User: A lone lysine stands among the leucines, prolines and glycines of a site on my target, an SRPBCC family protein.

The target sequence is MNTQEATRFVDAPPSRVRRALLTPRALPDWNPAFHTVEGPAHAATGVEYPMTVRGGLSGHWRYTAIDDRSIHTAWQVPGFRETGVWRLEPHGSGTVVTHAFGHHGPLALVLSKAYRGVGELRLDRLARRVTRPAP

The starting minibinder is PTIADIKEFLRRANKLKKRAQKGEFTKEDAAKLNALIKQLKKAMNGQFTKAIENWFKRNMRRIAKGEMSSHQITQLVKEVMALFRLVLDEMLAN

The two are predicted to dock like this:
């Protein structure tokens, strides 16, 4: 089992962080795992959204639970799956965000090596995205 | 295997990927893919676990039975390439 957890203060309200997490088409803009993610504007639990990872493998992204302060996710390519959670705690005018994820499947022990340090990177990029002025 | 060997295996895998993408993947191509998987096993040493070996064996059997689409075969070749890239990245980091 290969798991990571990272925590970061994000200087944006929880609603803005939550909106970024719930926009699957925008995931490639900040989450380094993804090249493309397809889907409608509104995320729904249990819906599989076609996606490609960097490197070109195809699979599906989905939300396994969507709550006010936590968002559970999963995605897979052949032989390799990720499950993850994002937890949002209000803190002053900002948000403390915890991201945990793990890898599963016959290729998990080897392919998860490419994800070392990615929890911190995902959080850094998410923070930069949500603290920017809106277009 | 050397860095040059891994780069050559990646080039060969990329050719197989392109043939699979075009729907032109043959029995000869499957044999070449199996040979690359054997080279990957050697290159990964102890990291090529029994679980990985069994997974590839199952997929190669599915190819032989005509049970995989061109898209599915393309994905399998891309997995082989991803593992070779991991090996290459580790070699270049050291």
């Amino acid at each position: 089992m290969n798991t990571q957890e990272a925590t970061r203060f994000v200087d944006a309200p929880p609603s803005r962080v939550r909106r970024a997490l719930l926009t699957p088409r925008a995931l490639p803009d900040w989450n380094p795992a993804f090249h493309t993610v397809e889907g409608p504007a509104h995320a729904a639990t249990g819906v599989e959204y076609p996606m490609t990872v960097r490197g070109g493998l195809s699979g599906h992204w989905r939300y396994t639970a969507i709550d006010d302060r936590s968002i559970h996710t999963a995605w897979q390519v052949p032989g390799f799956r990720e499950t993850g959670v994002w937890r949002l705690e209000p803190h002053g005018s900002g948000t403390v965000v915890t991201h945990a994820f793990g890898h599963h499947g016959p290729l998990a022990l080897v392919l998860s090596k490419a994800y070392r340090g990615v929890g911190e990177l995902r959080l850094d990029r998410l923070a930069r995205r949500v603290t920017r002025p809106a277009p | 295997p050397t860095i040059a060997d891994i780069k050559e295996f990646l080039r060969r895998a990329n050719k197989l990927k392109k043939r699979a993408q075009k729907g032109e993947f043959t029995k000869e191509d499957a044999a070449k893919l199996n040979a690359l998987i054997k080279q990957l096993k050697k290159a990964m040493n102890g990291q090529f676990t029994k679980a990985i070996e069994n997974w590839f064996k199952r997929n190669m059997r599915r190819i032989a039975k005509g049970e995989m689409s061109s898209h599915q075969i393309t994905q399998l070749v891309k997995e082989v390439m991803a593992l070779f890239r991991l090996v290459l990245d580790e070699m270049l980091a050291n």

Reply: Every effect I describe rests on a model's assessment of a predicted interface, so structures and outcomes alike are computed, not measured.

User: Binder E90, on helix 4, forms a salt bridge with that lysine, target K113. What is your verdict on E to W at position 90?

Reply: Very unfavourable; predicted binding drops sharply. W90 finds no steady partner, and binder Q75 and L83 lose target L57 and V110, respectively. A bulky neutral ring probably suits the lysine's surroundings less than an acid does.

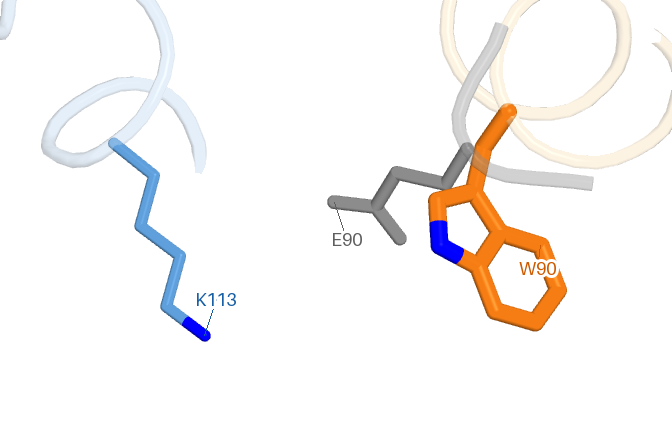
E to W at position 90 near target K113, with the old side chain gray, the new one orange and the target blue. The close-ups each come from a single predicted structure, whose polar contacts are dashed; some don't hold up in repeat predictions, and the text doesn't count them.

User: Binder Q47 hydrogen-bonds to target K113, and binder L86 rests on target V110 and L111. Would Q to R at 47, L to M at 86 and E to P at 90 make a stronger or weaker candidate?

Reply: Much weaker, the prediction suggests. R47 only grazes target V110, M86 keeps V110 alone, the salt bridge disappears, and binder Q75 leaves target L57. Proline may distort the helix and arginine may repel the lysine, but their effects cannot be separated.

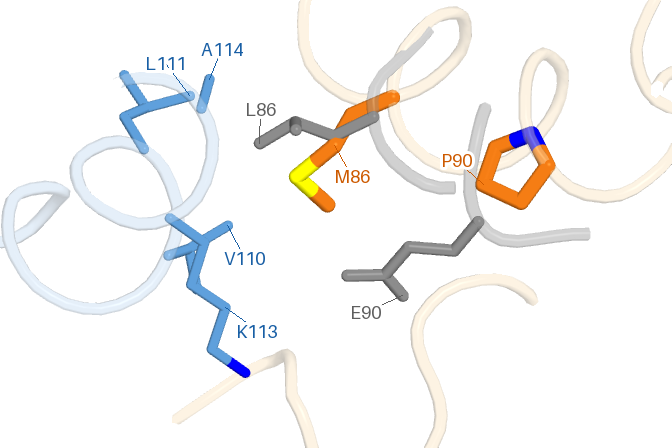
L to M at 86 and E to P at 90, with target V110, L111, K113 and A114.

User: Binder E79, on helix 4, lies against target L57 and L107. Does the variant with E to D at 79 bind less or more avidly?

Reply: Far less avidly, as modelled. The binder adopts another pose, with D79 pairing with target R81 and touching P106. A charge held closer to the backbone may fit poorly beside the leucines.

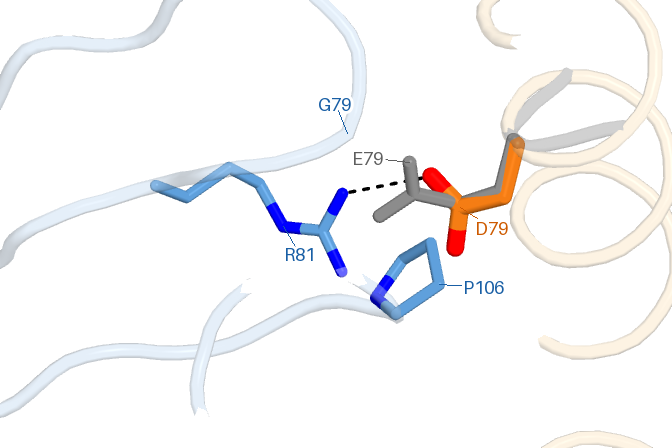
E to D at 79, with the old binder overlaid on the new pose, near target G79, R81 and P106.

User: Binder H71, on helix 4, just brushes target S58. How does H to S at 71 change binding?

Reply: It erodes predicted binding. S71 has no lasting contact, though losing so faint a touch hardly explains the result.

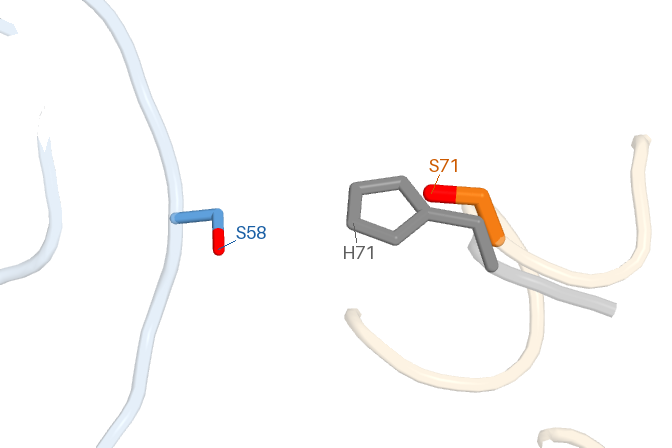
H to S at 71, beside target S58.

User: Binder A82, also on helix 4, scarcely reaches target L111. Does A to I at 82 outperform the best design so far, which is still the start?

Reply: Yes, it is predicted to, and the swap carries forward. I82 nestles against target L57, probably filling nonpolar space that alanine leaves empty.

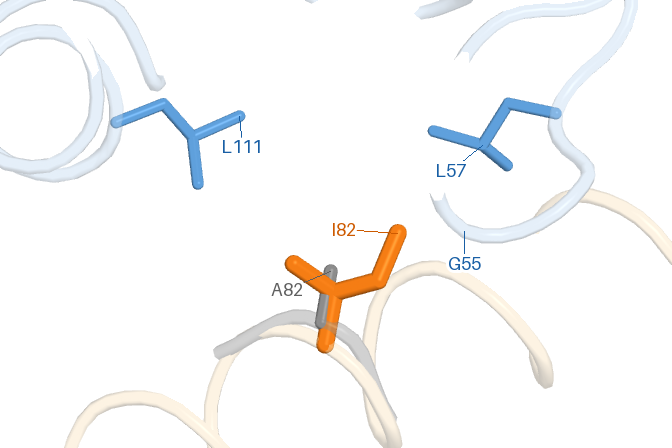
A to I at 82, with target G55, L57 and L111.

User: Binder W55, on helix 3, covers target P78, G79, P106 and L107. How do you judge W to L at 55?

Reply: Neutral; computed binding is about flat, so W55 stays. Leucine holds only target P106 and L107, suggesting that the ring's wider reach adds little.

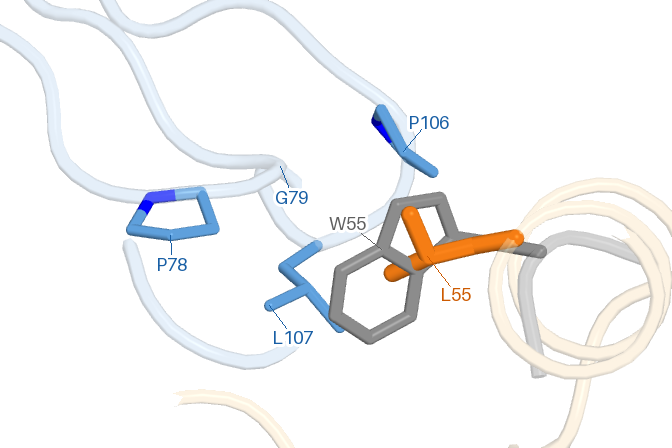
W to L at 55, with target P78, G79, P106 and L107.

User: Binder K78, on helix 4, hydrogen-bonds to the target's G56 backbone and leans on L57. Is a variant with K to L at 78, W to I at 55 and E to Y at 90 stronger or weaker?

Reply: Much weaker, by prediction, with no reliable placement on the target. Losing polar contacts at both 78 and 90 may contribute, but no swap can be singled out.

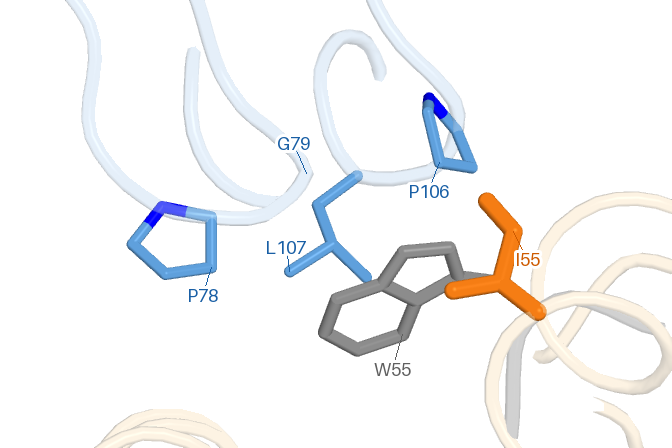
W to I at 55, overlaid on the earlier pose, with target P78, G79, P106 and L107.

User: Binder I52, on helix 3, sits against target L107. Does I to Y at 52 bind less or more avidly?

Reply: Far less avidly, the model predicts, and it settles on no clear pose. Tyrosine is probably too large or too polar for this spot.

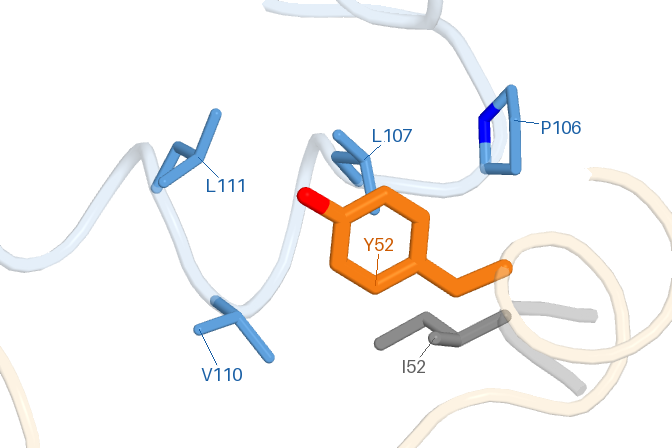
I to Y at 52, overlaid on the earlier pose, with target P106, L107, V110 and L111.

User: Binder E79 now touches target L57, P78 and L107. Briefly, what does E to N at 79 do?

Reply: It leaves predicted binding much as is, and is not kept. N79 retains target L107 and hydrogen-bonds to the P78 backbone, so the position apparently needs no charge.

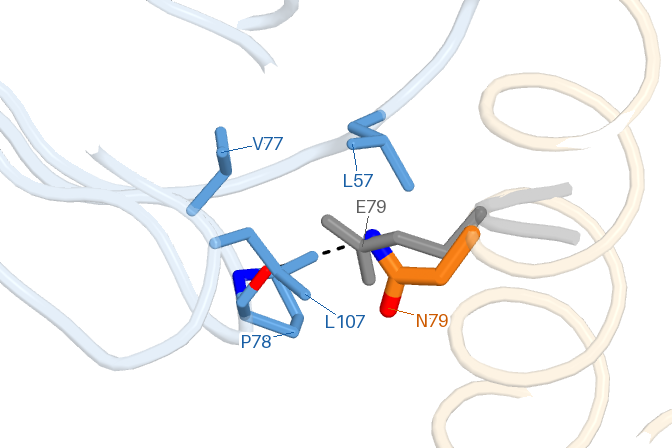
E to N at 79, with target L57, V77, P78 and L107.

User: Does Q to E at 47, the binder loop residue hydrogen-bonded to target K113, outperform the best design so far?

Reply: No, they are predicted to perform alike, and Q47 stays. The hydrogen bond becomes a salt bridge, whose benefit may be offset by the cost of drawing water away from the charges.

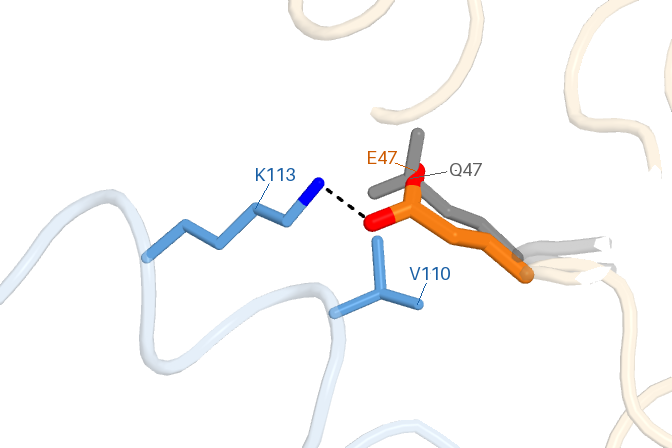
Q to E at 47, with target V110 and K113.

User: Binder Q75, on helix 4, meets target L57, S58 and P78 and hydrogen-bonds to the S58 backbone. What is the verdict on Q to I at 75, I to V at 82 and E to R at 90?

Reply: Very unfavourable; predicted binding plunges and the pose is uncertain. Isoleucine cannot make that hydrogen bond, valine has less reach, and arginine could repel target K113. Any of these may matter.

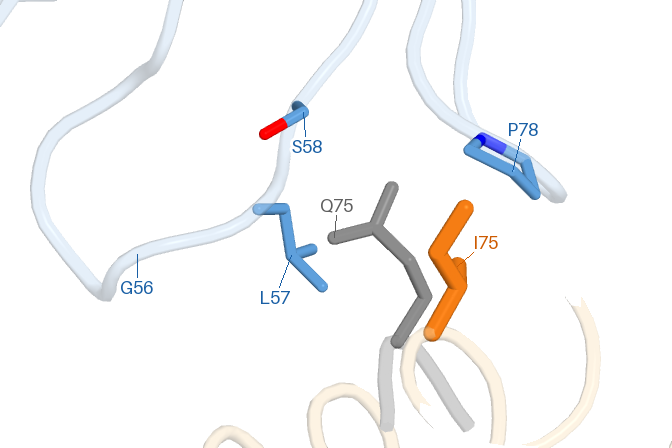
Q to I at 75, with target G56, L57, S58 and P78.

User: Take I to L at 52, Q to E at 75 and K to L at 78, changing a contact with target L107 and both backbone hydrogen bonds. Stronger or weaker?

Reply: Much weaker, as computed. L52 merely skims target P106, E75 skims target P78, L78 has no stable partner, and binder A51 loses target P106. The missing hydrogen bonds are a plausible cause, though not an isolated one.

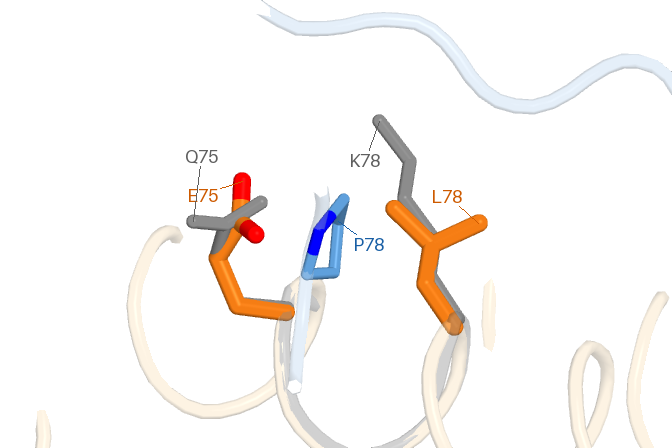
Q to E at 75 and K to L at 78, with the old binder overlaid on the new pose, near target P78.

User: Binder I82 presses on target L57. Is binding less or more avid with I to N at 82?

Reply: Far less avid in the prediction, which yields no dependable pose. A polar amide likely sits badly among the target's leucines.

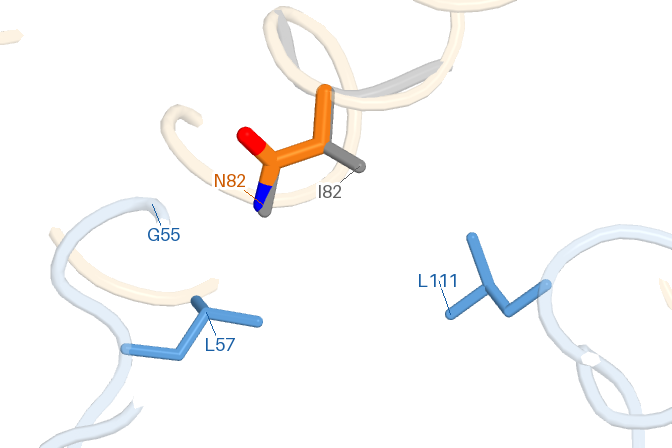
I to N at 82, overlaid on the earlier pose, with target G55, L57 and L111.

User: Next door, binder L83 touches target V110. How do Q to Y at 47, I to E at 82 and L to R at 83 change binding?

Reply: They severely erode predicted binding, leaving no trustworthy pose. Putting charges against a nonpolar patch may be responsible, though the tyrosine could contribute.

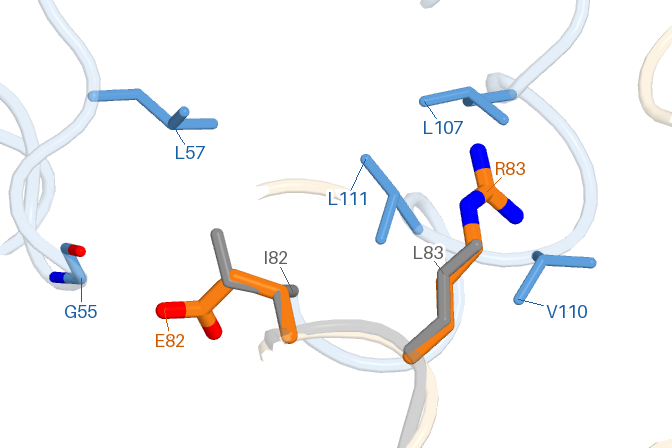
I to E at 82 and L to R at 83, overlaid on the earlier pose, with target L57, L107, V110 and L111.

User: Binder I52, K78 and E79 together contact target G56, L57, P78 and L107. Do I to L at 52, K to E at 78 and E to D at 79 beat the best design so far?

Reply: No, the variant is predicted to underperform badly, and its placement is unresolved. Glutamate cannot donate lysine's hydrogen bond, and aspartate at 79 fares poorly alone, so both are suspects.

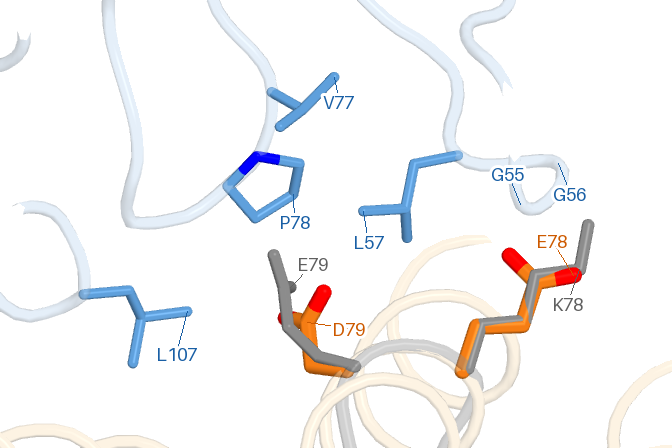
E to D at 79 and K to E at 78, overlaid on the earlier pose, with target G56, L57, P78 and L107.

User: What is your verdict on I to L at 52 alone, beside target L107?

Reply: Neutral; modelled binding is about level, and I52 stays. L52 keeps target L107, which binder L83 now also reaches, while binder A51 loses target P106. This suggests the other swaps drive the losses in the combinations containing L52.

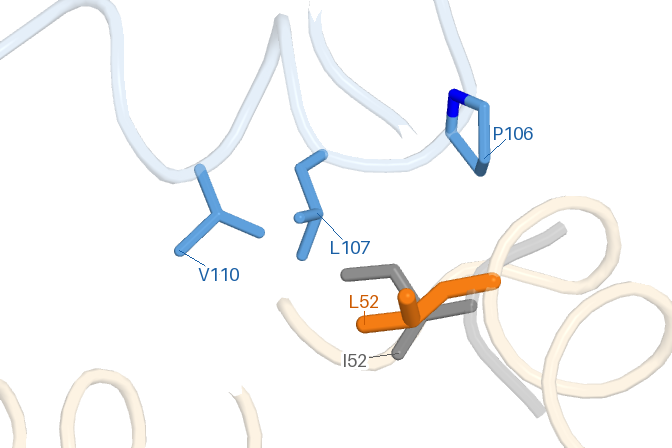
I to L at 52, with target P106, L107 and V110.

User: Binder N45, in a loop, has no steady contact, A51 on helix 3 touches target P106, and binder E79 meets target L57, P78 and L107. Would N to G at 45, A to V at 51 and E to V at 79 be stronger or weaker?

Reply: Stronger, it seems from the prediction, and all three carry forward. G45 makes no steady contact, V51 stays on target P106, and V79 rests on target L57. Binder E90 loses its salt bridge, so that pairing appears dispensable here. Replacing an acid beside a leucine may help, but the credit cannot be assigned.

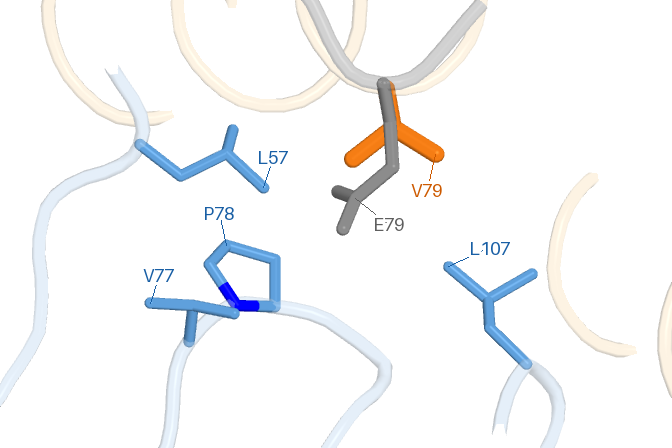
E to V at 79, with target L57, V77, P78 and L107.

User: Consider V to A at 51, H to S at 71 and K to Y at 78, which face target P106, S58 and the G56–L57 stretch, respectively. Less or more avid?

Reply: Less avid, as predicted. A51 keeps target P106 and binder V79 gains target L107, but S71 loses touch, and Y78 lies on target G56 and L57 without the hydrogen bond. Serine at 71 is unfavourable alone, so tyrosine need not be the cause.

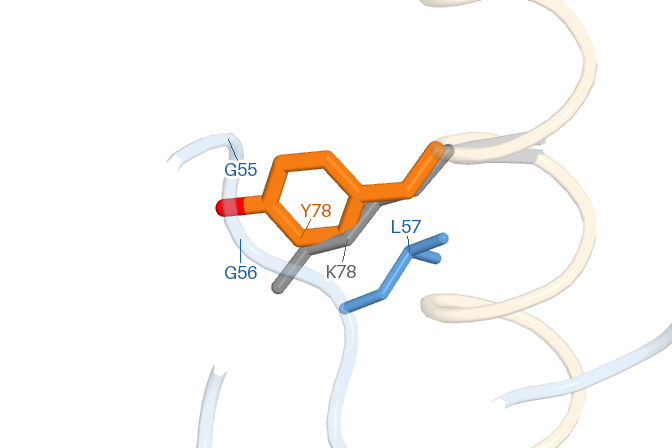
K to Y at 78, with target G55, G56 and L57.

User: How does V to Q at 51, against target P106, change binding?

Reply: It leaves expected binding about as is, so V51 stays. Glutamine also rests on target P106, suggesting a tolerant position.

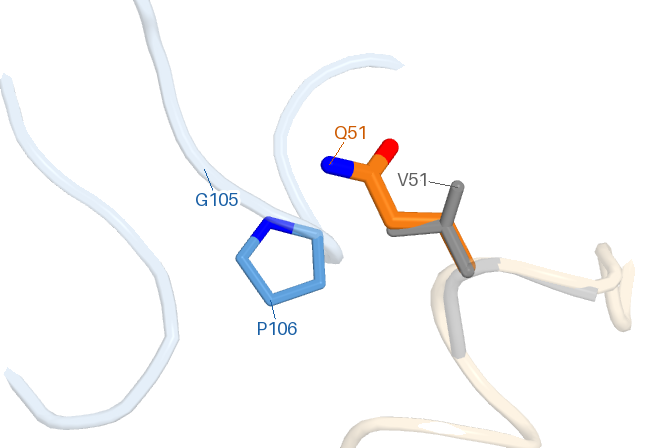
V to Q at 51, with target G105 and P106.

User: Which design ranks highest, and what does this target want?

Reply: The best carries N to G at 45, A to V at 51, E to V at 79 and A to I at 82. It is predicted to bind far better than the start, with a confidently modelled interface.

Its sequence is PTIADIKEFLRRANKLKKRAQKGEFTKEDAAKLNALIKQLKKAMGGQFTKVIENWFKRNMRRIAKGEMSSHQITQLVKVVMILFRLVLDEMLAN

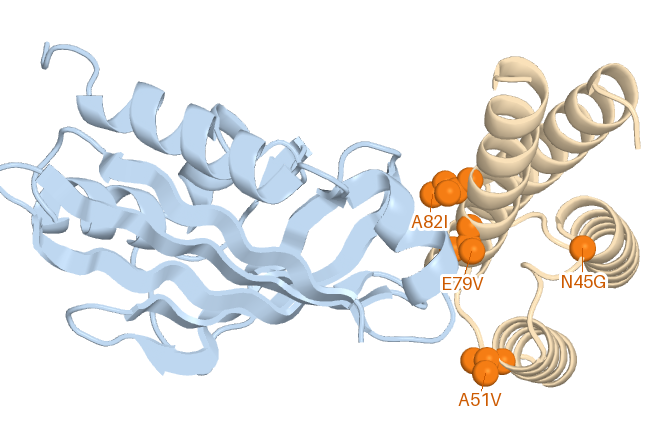
The whole final complex, with the target pale blue, the binder pale orange and side chains that differ from the start as orange spheres.

The predictions favour nonpolar packing alongside hydrogen bonds to the target's backbone. On binder helix 4, I82 and V79 cover target L57, while Q75 and K78 bond to the backbone of target S58 and G56, although those two are only changed in combinations. On helix 3, isoleucine or leucine at 52 and tryptophan or leucine at 55 suit the target's P106–L107 loop, and position 51 is permissive. Binder M44, never varied, covers target V110.

They also favour keeping binder H71 and E90, though the final contacts do not explain why. They argue against tyrosine at 52, aspartate at 79 and a polar side chain at 82, and, less certainly, against a charge at 83.